# Designing an antibody Fv against KaiB

The target was KaiB, a circadian clock protein.

Target sequence: MAGDDDTITILRLYVAGQTRRSVMALANLKAVCEQHLGSHYRIEVIDLLEHPQLAAGDQIVAVPTLVRRLPPPIKQLIGNLANTERLLVGLDLRPGTM

Starting Fv: VH: QVQLQESGPGLVKPSETLSLTCTVSGGSVNLPFISWGWIRQPPGKGLEWIGSIDDSGSTYYNPSLKSRVTISVDTSKNQFSLKMNSMTAADTAVYYCARTKFGFVAYSRDGGDYNWGYWGQGTLVTVSS VL: QSALTQPPSVSGAPGQRVAISCTGSSANIGAGYYVHWYQQLPRTAPKLLIYGNDFRPSGVPDRFSGSQSGTSASLVITGLQPEDEADYFCQSWDSSLSALVFGTGTKVTVL

Backbone model:
Amino acid sequence: MAGDDDTITILRLYVAGQTRRSVMALANLKAVCEQHLGSHYRIEVIDLLEHPQLAAGDQIVAVPTLVRRLPPPIKQLIGNLANTERLLVGLDLRPGTM
Amino acid sequence: QVQLQESGPGLVKPSETLSLTCTVSGGSVNLPFISWGWIRQPPGKGLEWIGSIDDSGSTYYNPSLKSRVTISVDTSKNQFSLKMNSMTAADTAVYYCARTKFGFVAYSRDGGDYNWGYWGQGTLVTVSS
Amino acid sequence: QSALTQPPSVSGAPGQRVAISCTGSSANIGAGYYVHWYQQLPRTAPKLLIYGNDFRPSGVPDRFSGSQSGTSASLVITGLQPEDEADYFCQSWDSSLSALVFGTGTKVTVL
């Protein structure tokens, strides 16, 4: 279990329909969350075909895109999230290259 | 377009097992980002979530009912089902099957923030006592 | 006991505005879980009316609107019509109960 705090991690995965790339992104994200966040996460899946206005708020330019909304600061990752190390770094669950 | 229809017995004896099936038409029971659920309503009362099954096959149950509930999917028949053991008079209710609306679904370890966009017409189950 | 409490009934004349409160807690609405609203006409299944606090599904008139603030949510019906006479339920997730919960329900009567 990564970290010892009460903070919930809120993640939003923006998709456009039920594409294979988006399904892969969710599966990869779920695996990382289960391994590193315990029970302290929530993944919201938002379809931009039905909610195009939400793309502007998070400046979404491609799908699928993952946005970590909590904890601050906001983080974004584009693609099917297949690279586990990049996903861990992008979510601040592993130190980056700096 | 997607339609859900509950089927099963309308009368169950106390201590017996309820078995209900939801037949899905106009769409597949095996769709990504879609969850399926069972919700019940005692006559003249409010709605109670029984449980759900998500697109990965994970099941989530109301803790007040968890010990006696099983939800499963049969993709070959395009159906999902509810089994509920040890029925009592308190379980008399209209039972609904439901499906989430695509594109606004949340996942967590313990269940989800589901918006039930599609409902069956409901089936009354009376427990005789 | 319900984690989401609604007034048992509200009423209004045709054309008027009614509001239905959904009072929750820090374990549900206050924790950031969305509120969904359902309309249940007599002897029918519930129908999704509002989701994600304030989105309307296709086919729901814009006289229905939802909002959320703090630990509570509200459904507002403007321009009340006779066909709006129904029961209305809010719904959210409750982390302390580990359960999806529905509100106690509100009967709307059109006078």
């Amino acid at each position: 279990m990564a970290g010892d705090d009460d903070t919930i991690t809120i993640l939003r995965l923006y998709v456009a329909g039920q594409t294979r790339r988006s399904v892969m992104a969710l599966a990869n994200l779920k695996a990382v969350c289960e391994q590193h966040l315990g029970s302290h996460y929530r993944i919201e899946v938002i379809d931009l075909l039905e909610h195009p206005q939400l793309a502007a708020g998070d400046q979404i330019v491609a799908v699928p895109t993952l946005v970590r909304r909590l904890p601050p600061p906001i983080k974004q990752l584009i693609g099917n999230l297949a690279n586990t190390e990049r996903l861990l770094v992008g979510l601040d669950l592993r130190p980056g290259t700096m | 377009q997607v339609q859900l229809q509950e089927s099963g017995p309308g009368l169950v004896k106390p201590s017996e097992t309820l078995s209900l099936t939801c037949t899905v038409s106009g769409g597949s029971v095996n769709l990504p980002f879609i969850s399926w659920g069972w919700i019940r309503q005692p006559p003249g009362k409010g709605l109670e979530w029984i449980g759900s099954i998500d697109d990965s096959g994970s099941t989530y149950y109301n803790p007040s009912l968890k010990s006696r509930v099983t939800i499963s999917v049969d993709t070959s028949k395009n159906q999902f089902s509810l089994k509920m053991n040890s029925m009592t008079a308190a379980d008399t209710a209209v039972y609904y099957c439901a499906r989430t609306k695509f594109g606004f679904v949340a996942y967590s370890r313990d269940g989800g923030d589901y918006n039930w966009g599609y409902w069956g017409q409901g089936t009354l189950v009376t427990v005789s006592s | 006991q319900s984690a989401l409490t609604q007034p048992p009934s509200v009423s209004g004349a045709p054309g008027q505005r009614v509001a239905i409160s959904c009072t929750g807690s820090s374990a549900n609405i206050g924790a950031g879980y969305y509120v969904h609203w359902y309309q249940q006409l007599p002897r029918t299944a519930p129908k999704l009316l509002i989701y994600g606090n304030d989105f309307r599904p296709s086919g729901v008139p814009d006289r229905f609107s939802g909002s959320q603030s703090g630990t509570s949510a509200s459904l507002v019906i403007t321009g009340l019509q006779p066909e709006d006479e129904a029961d209305y339920f809010c719904q959210s997730w409750d982390s302390s109960l580990s359960a999806l919960v529905f509100g106690t329900g509100t009967k709307v009567t059109v006078l």

Numbering runs sequentially along each chain. Antibody residues are labelled VH or VL, and unlabelled residues belong to KaiB.

The site combined a helical face (Ser22, Val23, Leu26, Lys30), a strand (Tyr41 to Asp47) and nearby residues, including Gln18, Glu50, His51 and Leu54. In the starting design, CDR-H3 paired with the strand through backbone hydrogen bonds, flanked by CDR-H1, CDR-H2 and VL.

Nothing was measured in a laboratory: every structure and every effect was a computational prediction. Each mutant was built on, and compared with, the best design so far.

## Mutant 1

VH Tyr107Phe left the modelled interface essentially unchanged, and was not kept. Like tyrosine, phenylalanine rested against Leu26, Lys30 and Val45 and kept a backbone hydrogen bond to Ile43. The hydroxyl therefore seemed dispensable.

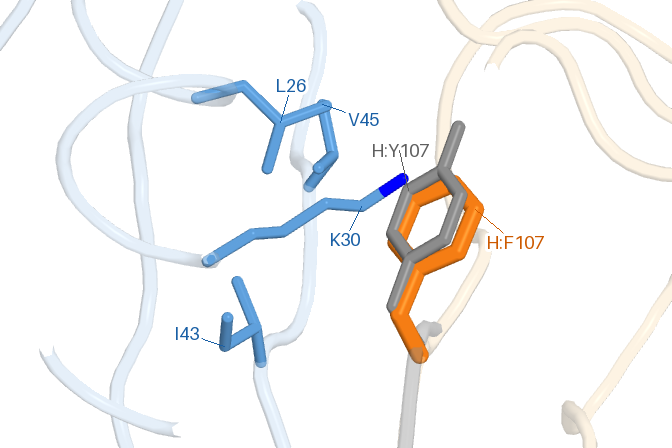
VH Tyr107Phe beside Leu26, Lys30, Ile43 and Val45, with the old side chain gray, the new one orange and KaiB residues blue. Here and below, any dashes link polar atoms that lie close in one sampled model; the text goes by what most predictions agree on, which may be fewer bonds.

## Mutant 2

With VH Tyr107Arg, VH Ser108Glu and VL Phe55Ser, predicted affinity decreased sharply. No reliable binding pose emerged, so the new contacts were unknown. Two aromatic rings had gone, one from the Leu26 patch and one from His51 and Leu54, which plausibly cost nonpolar contact on both sides of the strand.

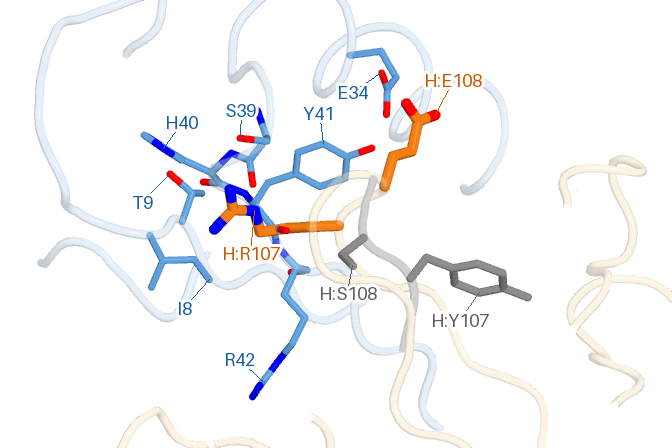
VH Tyr107Arg and Ser108Glu, laid onto the earlier design's pose, near Glu34, Ser39, Tyr41 and Arg42.

## Mutant 3

VL Phe55Arg, in CDR-L2, made the modelled interface deteriorate. The ring had lain against His51 and Leu54, whereas arginine brought a positive charge close to Arg12. Lost packing and repulsion between like charges probably both contributed.

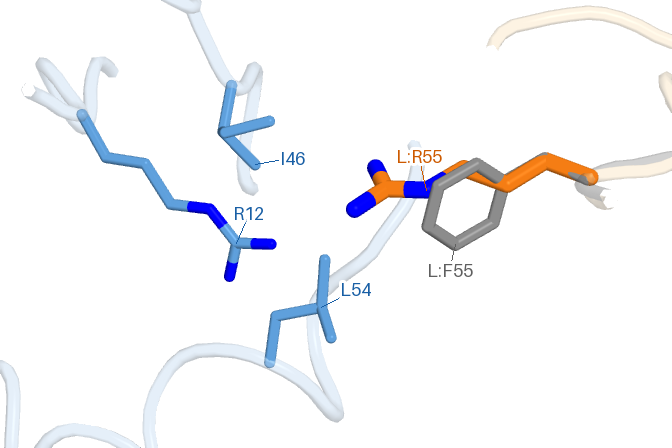
VL Phe55Arg near Arg12, Ile46 and Leu54, with the old binder laid onto the new pose.

## Mutant 4

VH Phe102Leu, Gly103Ser and Arg109Ala together increased predicted affinity, giving a new best design so far. VH Leu102 kept contact with Asp47 but not Gly17 or Gln18. VH Ser103 hydrogen-bonded to the Asp47 backbone, as glycine had, and also to Glu50. VH Ala109 gave up arginine's salt bridge to Glu34 and sat against Ser39 and Tyr41.

Elsewhere, VH Phe104 reached Leu54 and VL Tyr51 bonded to Glu50. The added contacts may have outweighed the lost bridge, though no single replacement could be credited.

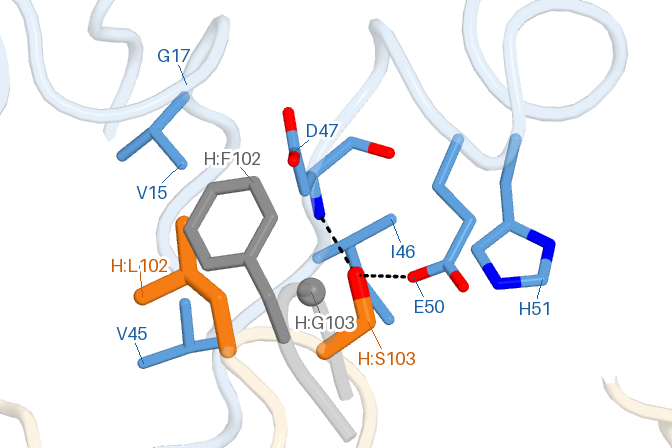
VH Phe102Leu and Gly103Ser near Gly17, Asp47, Glu50 and His51.

## Mutant 5

The modelled interface improved with VL Tyr33Asp, which was carried forward. In CDR-L1, tyrosine had simply leaned on Arg42, while aspartate formed a salt bridge with it. VH Asp113 gained a bridge to the same arginine, and VH Leu102 picked up Gln18. Arg42 apparently preferred a carboxylate here to a ring.

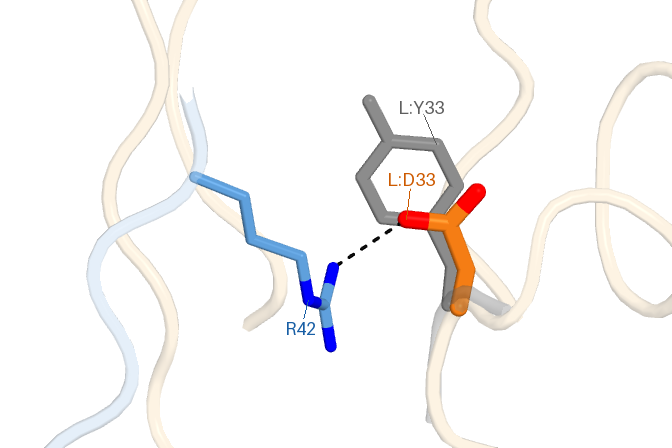
VL Tyr33Asp beside Arg42.

## Mutant 6

Combining VH Leu102Phe, Ala109Leu and Asp113Asn caused a large decrease in predicted affinity. VH Phe102 exchanged Asp47 for Leu26, and VH Leu109 touched the same residues as alanine. Neutral VH Asn113 lost the bridge to Arg42 and found no lasting contact, while a bridge from VH Asp55 to Lys30 also disappeared. The missing charge pairs were a likely, though unisolated, cause.

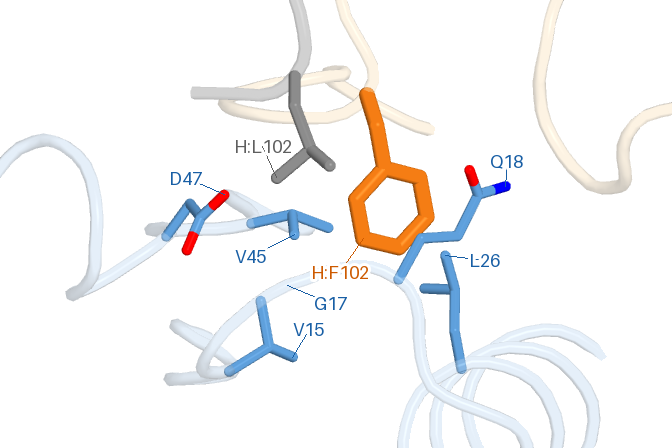
VH Leu102Phe near Gln18, Leu26, Val45 and Asp47.

## Mutant 7

Under VH Phe104Ile, Val105Ile and Tyr107Phe, the modelled interface deteriorated greatly. VH Ile104 still touched Ile46 and His51, but lost Leu54 and the backbone bond to Val45. VH Ile105 kept its own bond to Val45 and added packing there, and VH Phe107 preserved tyrosine's contacts. Since VH Tyr107Phe alone had been neutral, suspicion fell on the two isoleucines.

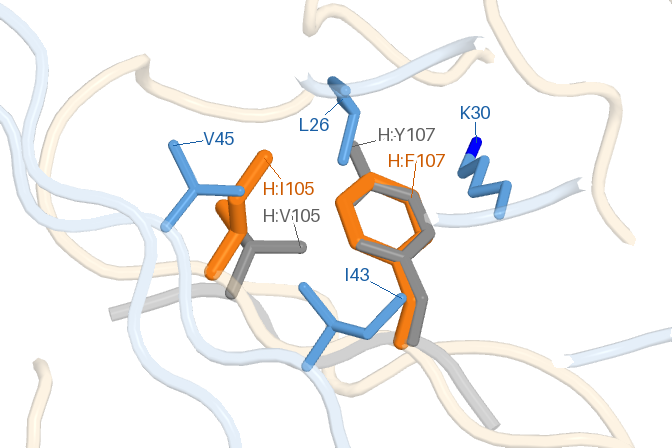
VH Tyr107Phe and Val105Ile near Leu26, Lys30, Ile43 and Val45.

## Mutant 8

VH Tyr107Asp alone decreased predicted affinity steeply, leaving no dependable pose. Although Lys30 offered an opposite charge, a short carboxylate probably could not cover Leu26 and Val45 as the tyrosine and phenylalanine rings had.

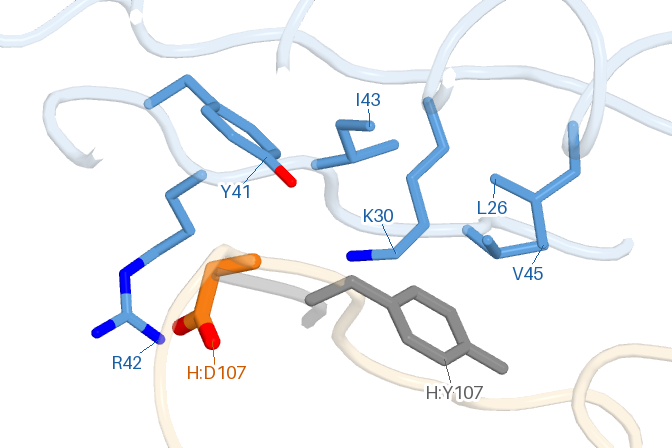
VH Tyr107Asp near Leu26, Lys30, Ile43 and Val45.

## Mutant 9

VH Val105Met brought a severe deterioration of the modelled interface. Both residues made the same backbone bond to Val45, so the contacts did not explain the result. Compact, β-branched valine favors extended backbones and may have helped to shape the loop.

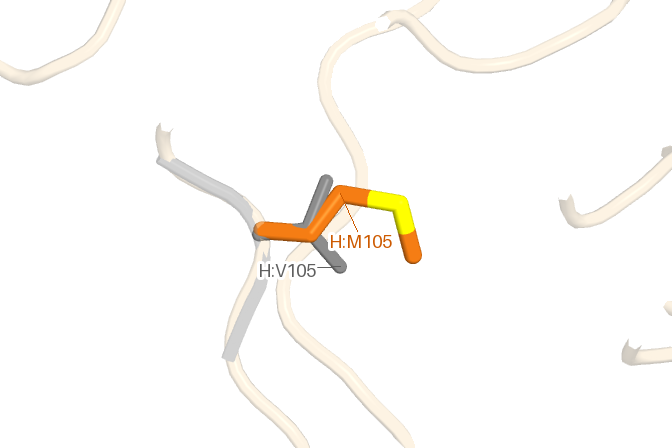
VH Val105Met, with no KaiB residue close enough to be drawn.

## Mutant 10

For VH Leu102Val, Val105Pro and Tyr107Arg with VL Tyr34Leu, predicted affinity decreased heavily. The complex could not be modelled with confidence, but the chemistry suggested several liabilities. Proline lacks the backbone NH used in strand pairing, the ring over Leu26 was gone, and leucine could not reproduce the hydrogen bond from VL Tyr34 to Glu44.

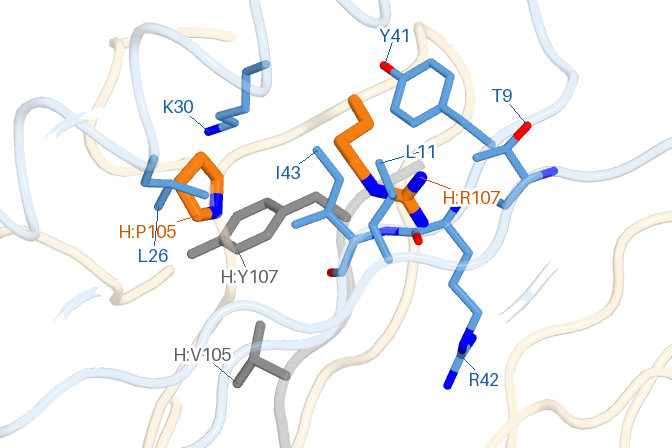
VH Tyr107Arg and Val105Pro, laid onto the earlier design's pose, near Leu26, Lys30, Arg42 and Ile43.

## Mutant 11

With VL Phe55Tyr, predicted affinity held about level, and the best design so far stayed in place. Tyrosine kept His51 but lost Leu54. Unlike arginine, a second uncharged ring seemed an adequate substitute.

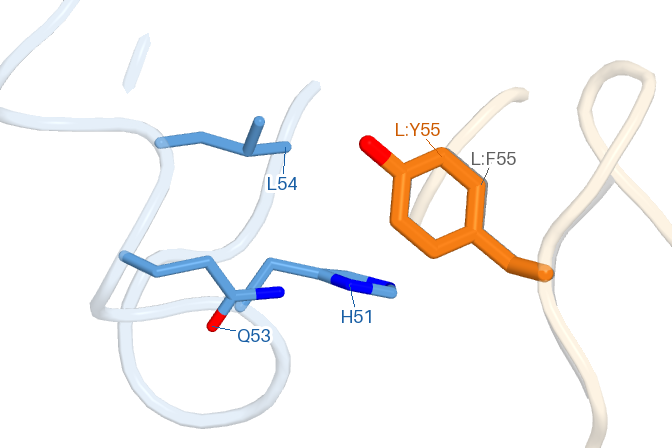
VL Phe55Tyr near His51, Gln53 and Leu54.

## Mutant 12

VH Leu31Ser, Asp54Gln and Ser108Thr with VL Phe55Tyr improved the modelled interface, and all four were carried forward. In CDR-H1, VH Ser31 hydrogen-bonded to Gln18, which leucine had only grazed. VH Thr108 packed against Arg42, where serine had merely brushed Tyr41. In CDR-H2, VH Gln54 replaced a salt bridge to Lys30 with a hydrogen bond, and the VH Asp55 bridge was also lost.

VL Tyr55 again touched only His51. As that replacement had been neutral alone, the gain probably came from somewhere among the VH changes.

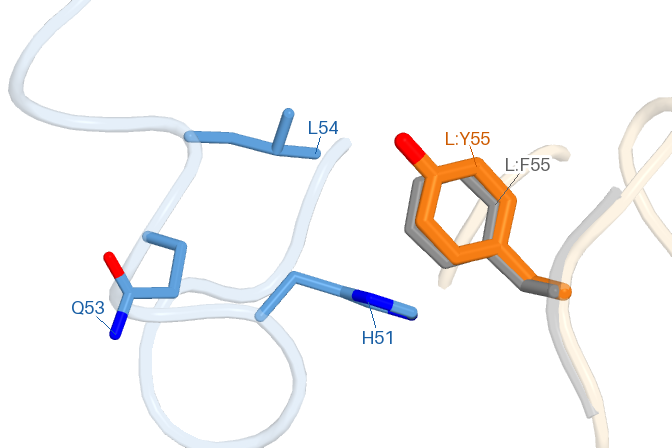
VL Phe55Tyr with His51, Gln53 and Leu54.

## Mutant 13

Predicted affinity decreased with VH Leu102Phe, Thr108Ser and Ala109Lys. VH Phe102 added Val15 to leucine's contacts, and VH Lys109 lay against Ser39 and Tyr41 as alanine had, without forming a salt bridge. The clearest loss was the packing of VH Thr108 against Arg42, although its share of the effect was uncertain.

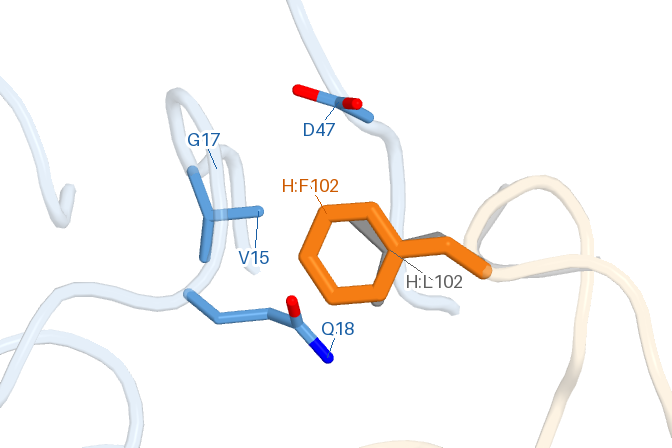
VH Leu102Phe near Val15, Gly17, Gln18 and Asp47.

## Mutant 14

When VH Phe33Leu, Ile34Phe and Val105Leu were combined with VL Tyr34Asn, the modelled interface deteriorated. VH Leu33 lost Ser22, VH Phe34 gained a firmer contact with Gln18, and VH Leu105 retained the backbone bond to Val45. VL Asn34 still hydrogen-bonded to Glu44, but neither it nor VH Ala106 now packed there. Thinner coverage of the helix and Glu44, or the loss of valine, may have been responsible.

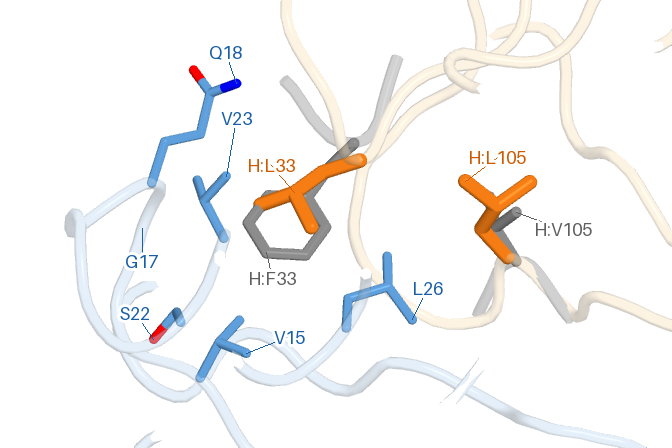
VH Phe33Leu and Val105Leu near Gln18, Ser22, Val23 and Leu26.

## Mutant 15

VH Ser31Asp, Ala106Asp and Tyr107Phe with VL Tyr55Leu produced a steep decrease in predicted affinity. No trustworthy pose remained to inspect. VH Ala106 had sat against both Arg42 and Glu44, so a larger, acidic residue may have been crowded or repelled by Glu44. The bond from VH Ser31 to Gln18 and the ring on His51 were also at stake.

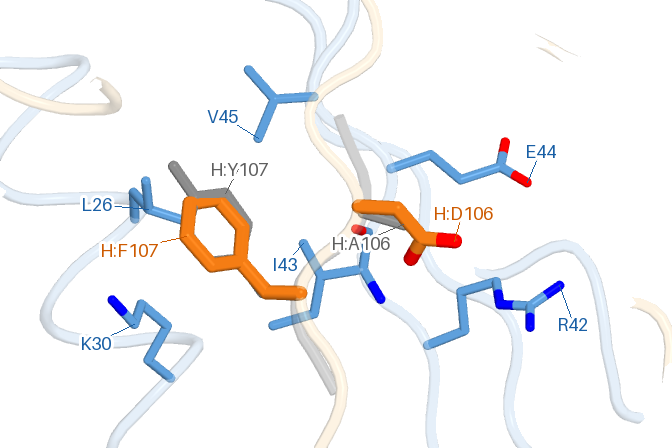
VH Tyr107Phe and Ala106Asp near Leu26, Lys30, Arg42 and Glu44.

## Mutant 16

With VH Gln54Asp, Phe104Pro and Thr108Ser plus VL Asp33Tyr, the modelled interface deteriorated drastically. VH Pro104 lost the backbone bond to Val45 and Leu54 packing, and only skimmed Ile46 and His51. Arg42 lost its bridge to VL Asp33 and its contact with VH Thr108, and VH Ser31 no longer bonded to Gln18. Restored bridges from VH Asp54 and Asp55 to Lys30 evidently did not compensate.

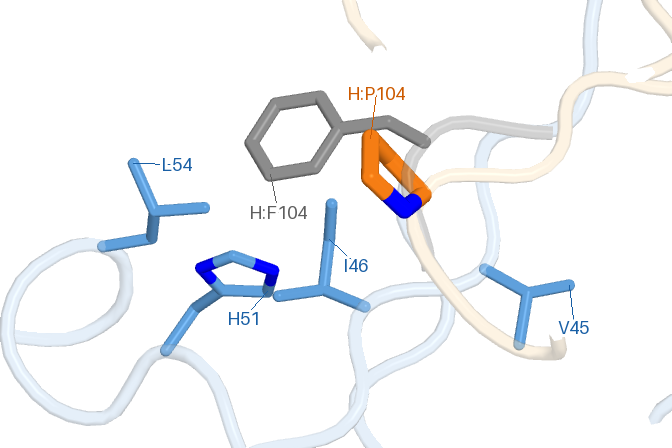
VH Phe104Pro near Val45, Ile46, His51 and Leu54.

## The best design overall

Mutant 12 was the best design, with a confidently modelled interface and far higher predicted affinity than the start. It carried VH Leu31Ser, Asp54Gln, Phe102Leu, Gly103Ser, Ser108Thr and Arg109Ala, along with VL Tyr33Asp and Phe55Tyr.

Final Fv: VH: QVQLQESGPGLVKPSETLSLTCTVSGGSVNSPFISWGWIRQPPGKGLEWIGSIQDSGSTYYNPSLKSRVTISVDTSKNQFSLKMNSMTAADTAVYYCARTKLSFVAYTADGGDYNWGYWGQGTLVTVSS VL: QSALTQPPSVSGAPGQRVAISCTGSSANIGAGDYVHWYQQLPRTAPKLLIYGNDYRPSGVPDRFSGSQSGTSASLVITGLQPEDEADYFCQSWDSSLSALVFGTGTKVTVL

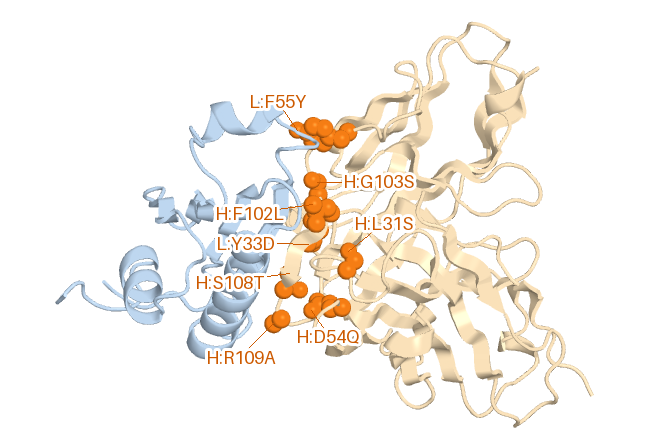
The whole final complex, with KaiB pale blue, the Fv pale orange and side chains that differ from the start as orange spheres.

## What KaiB wants from a binder

The predictions favored a CDR-H3 that paired with Ile43 and Val45 through the backbones of VH 104, 105 and 107. Single replacements supported valine at VH 105, an aromatic ring at VH 107 over Leu26 and Val45, aspartate at VL 33 facing Arg42, and an uncharged ring at VL 55 against His51.

Combined replacements gave less certain support to phenylalanine at VH 33 and 104, tyrosine at VL 34, alanine at VH 106 and a second carboxylate for Arg42 at VH 113. The favored edges had serines at VH 31 and 103, leucine at VH 102, threonine at VH 108 and alanine at VH 109. Salt bridges to Lys30 and Glu34 appeared expendable.

The predictions argued against charge at VH 107, a positive residue near Arg12, methionine at VH 105 and, from combinations only, proline in the pairing segment or an acid at VH 106.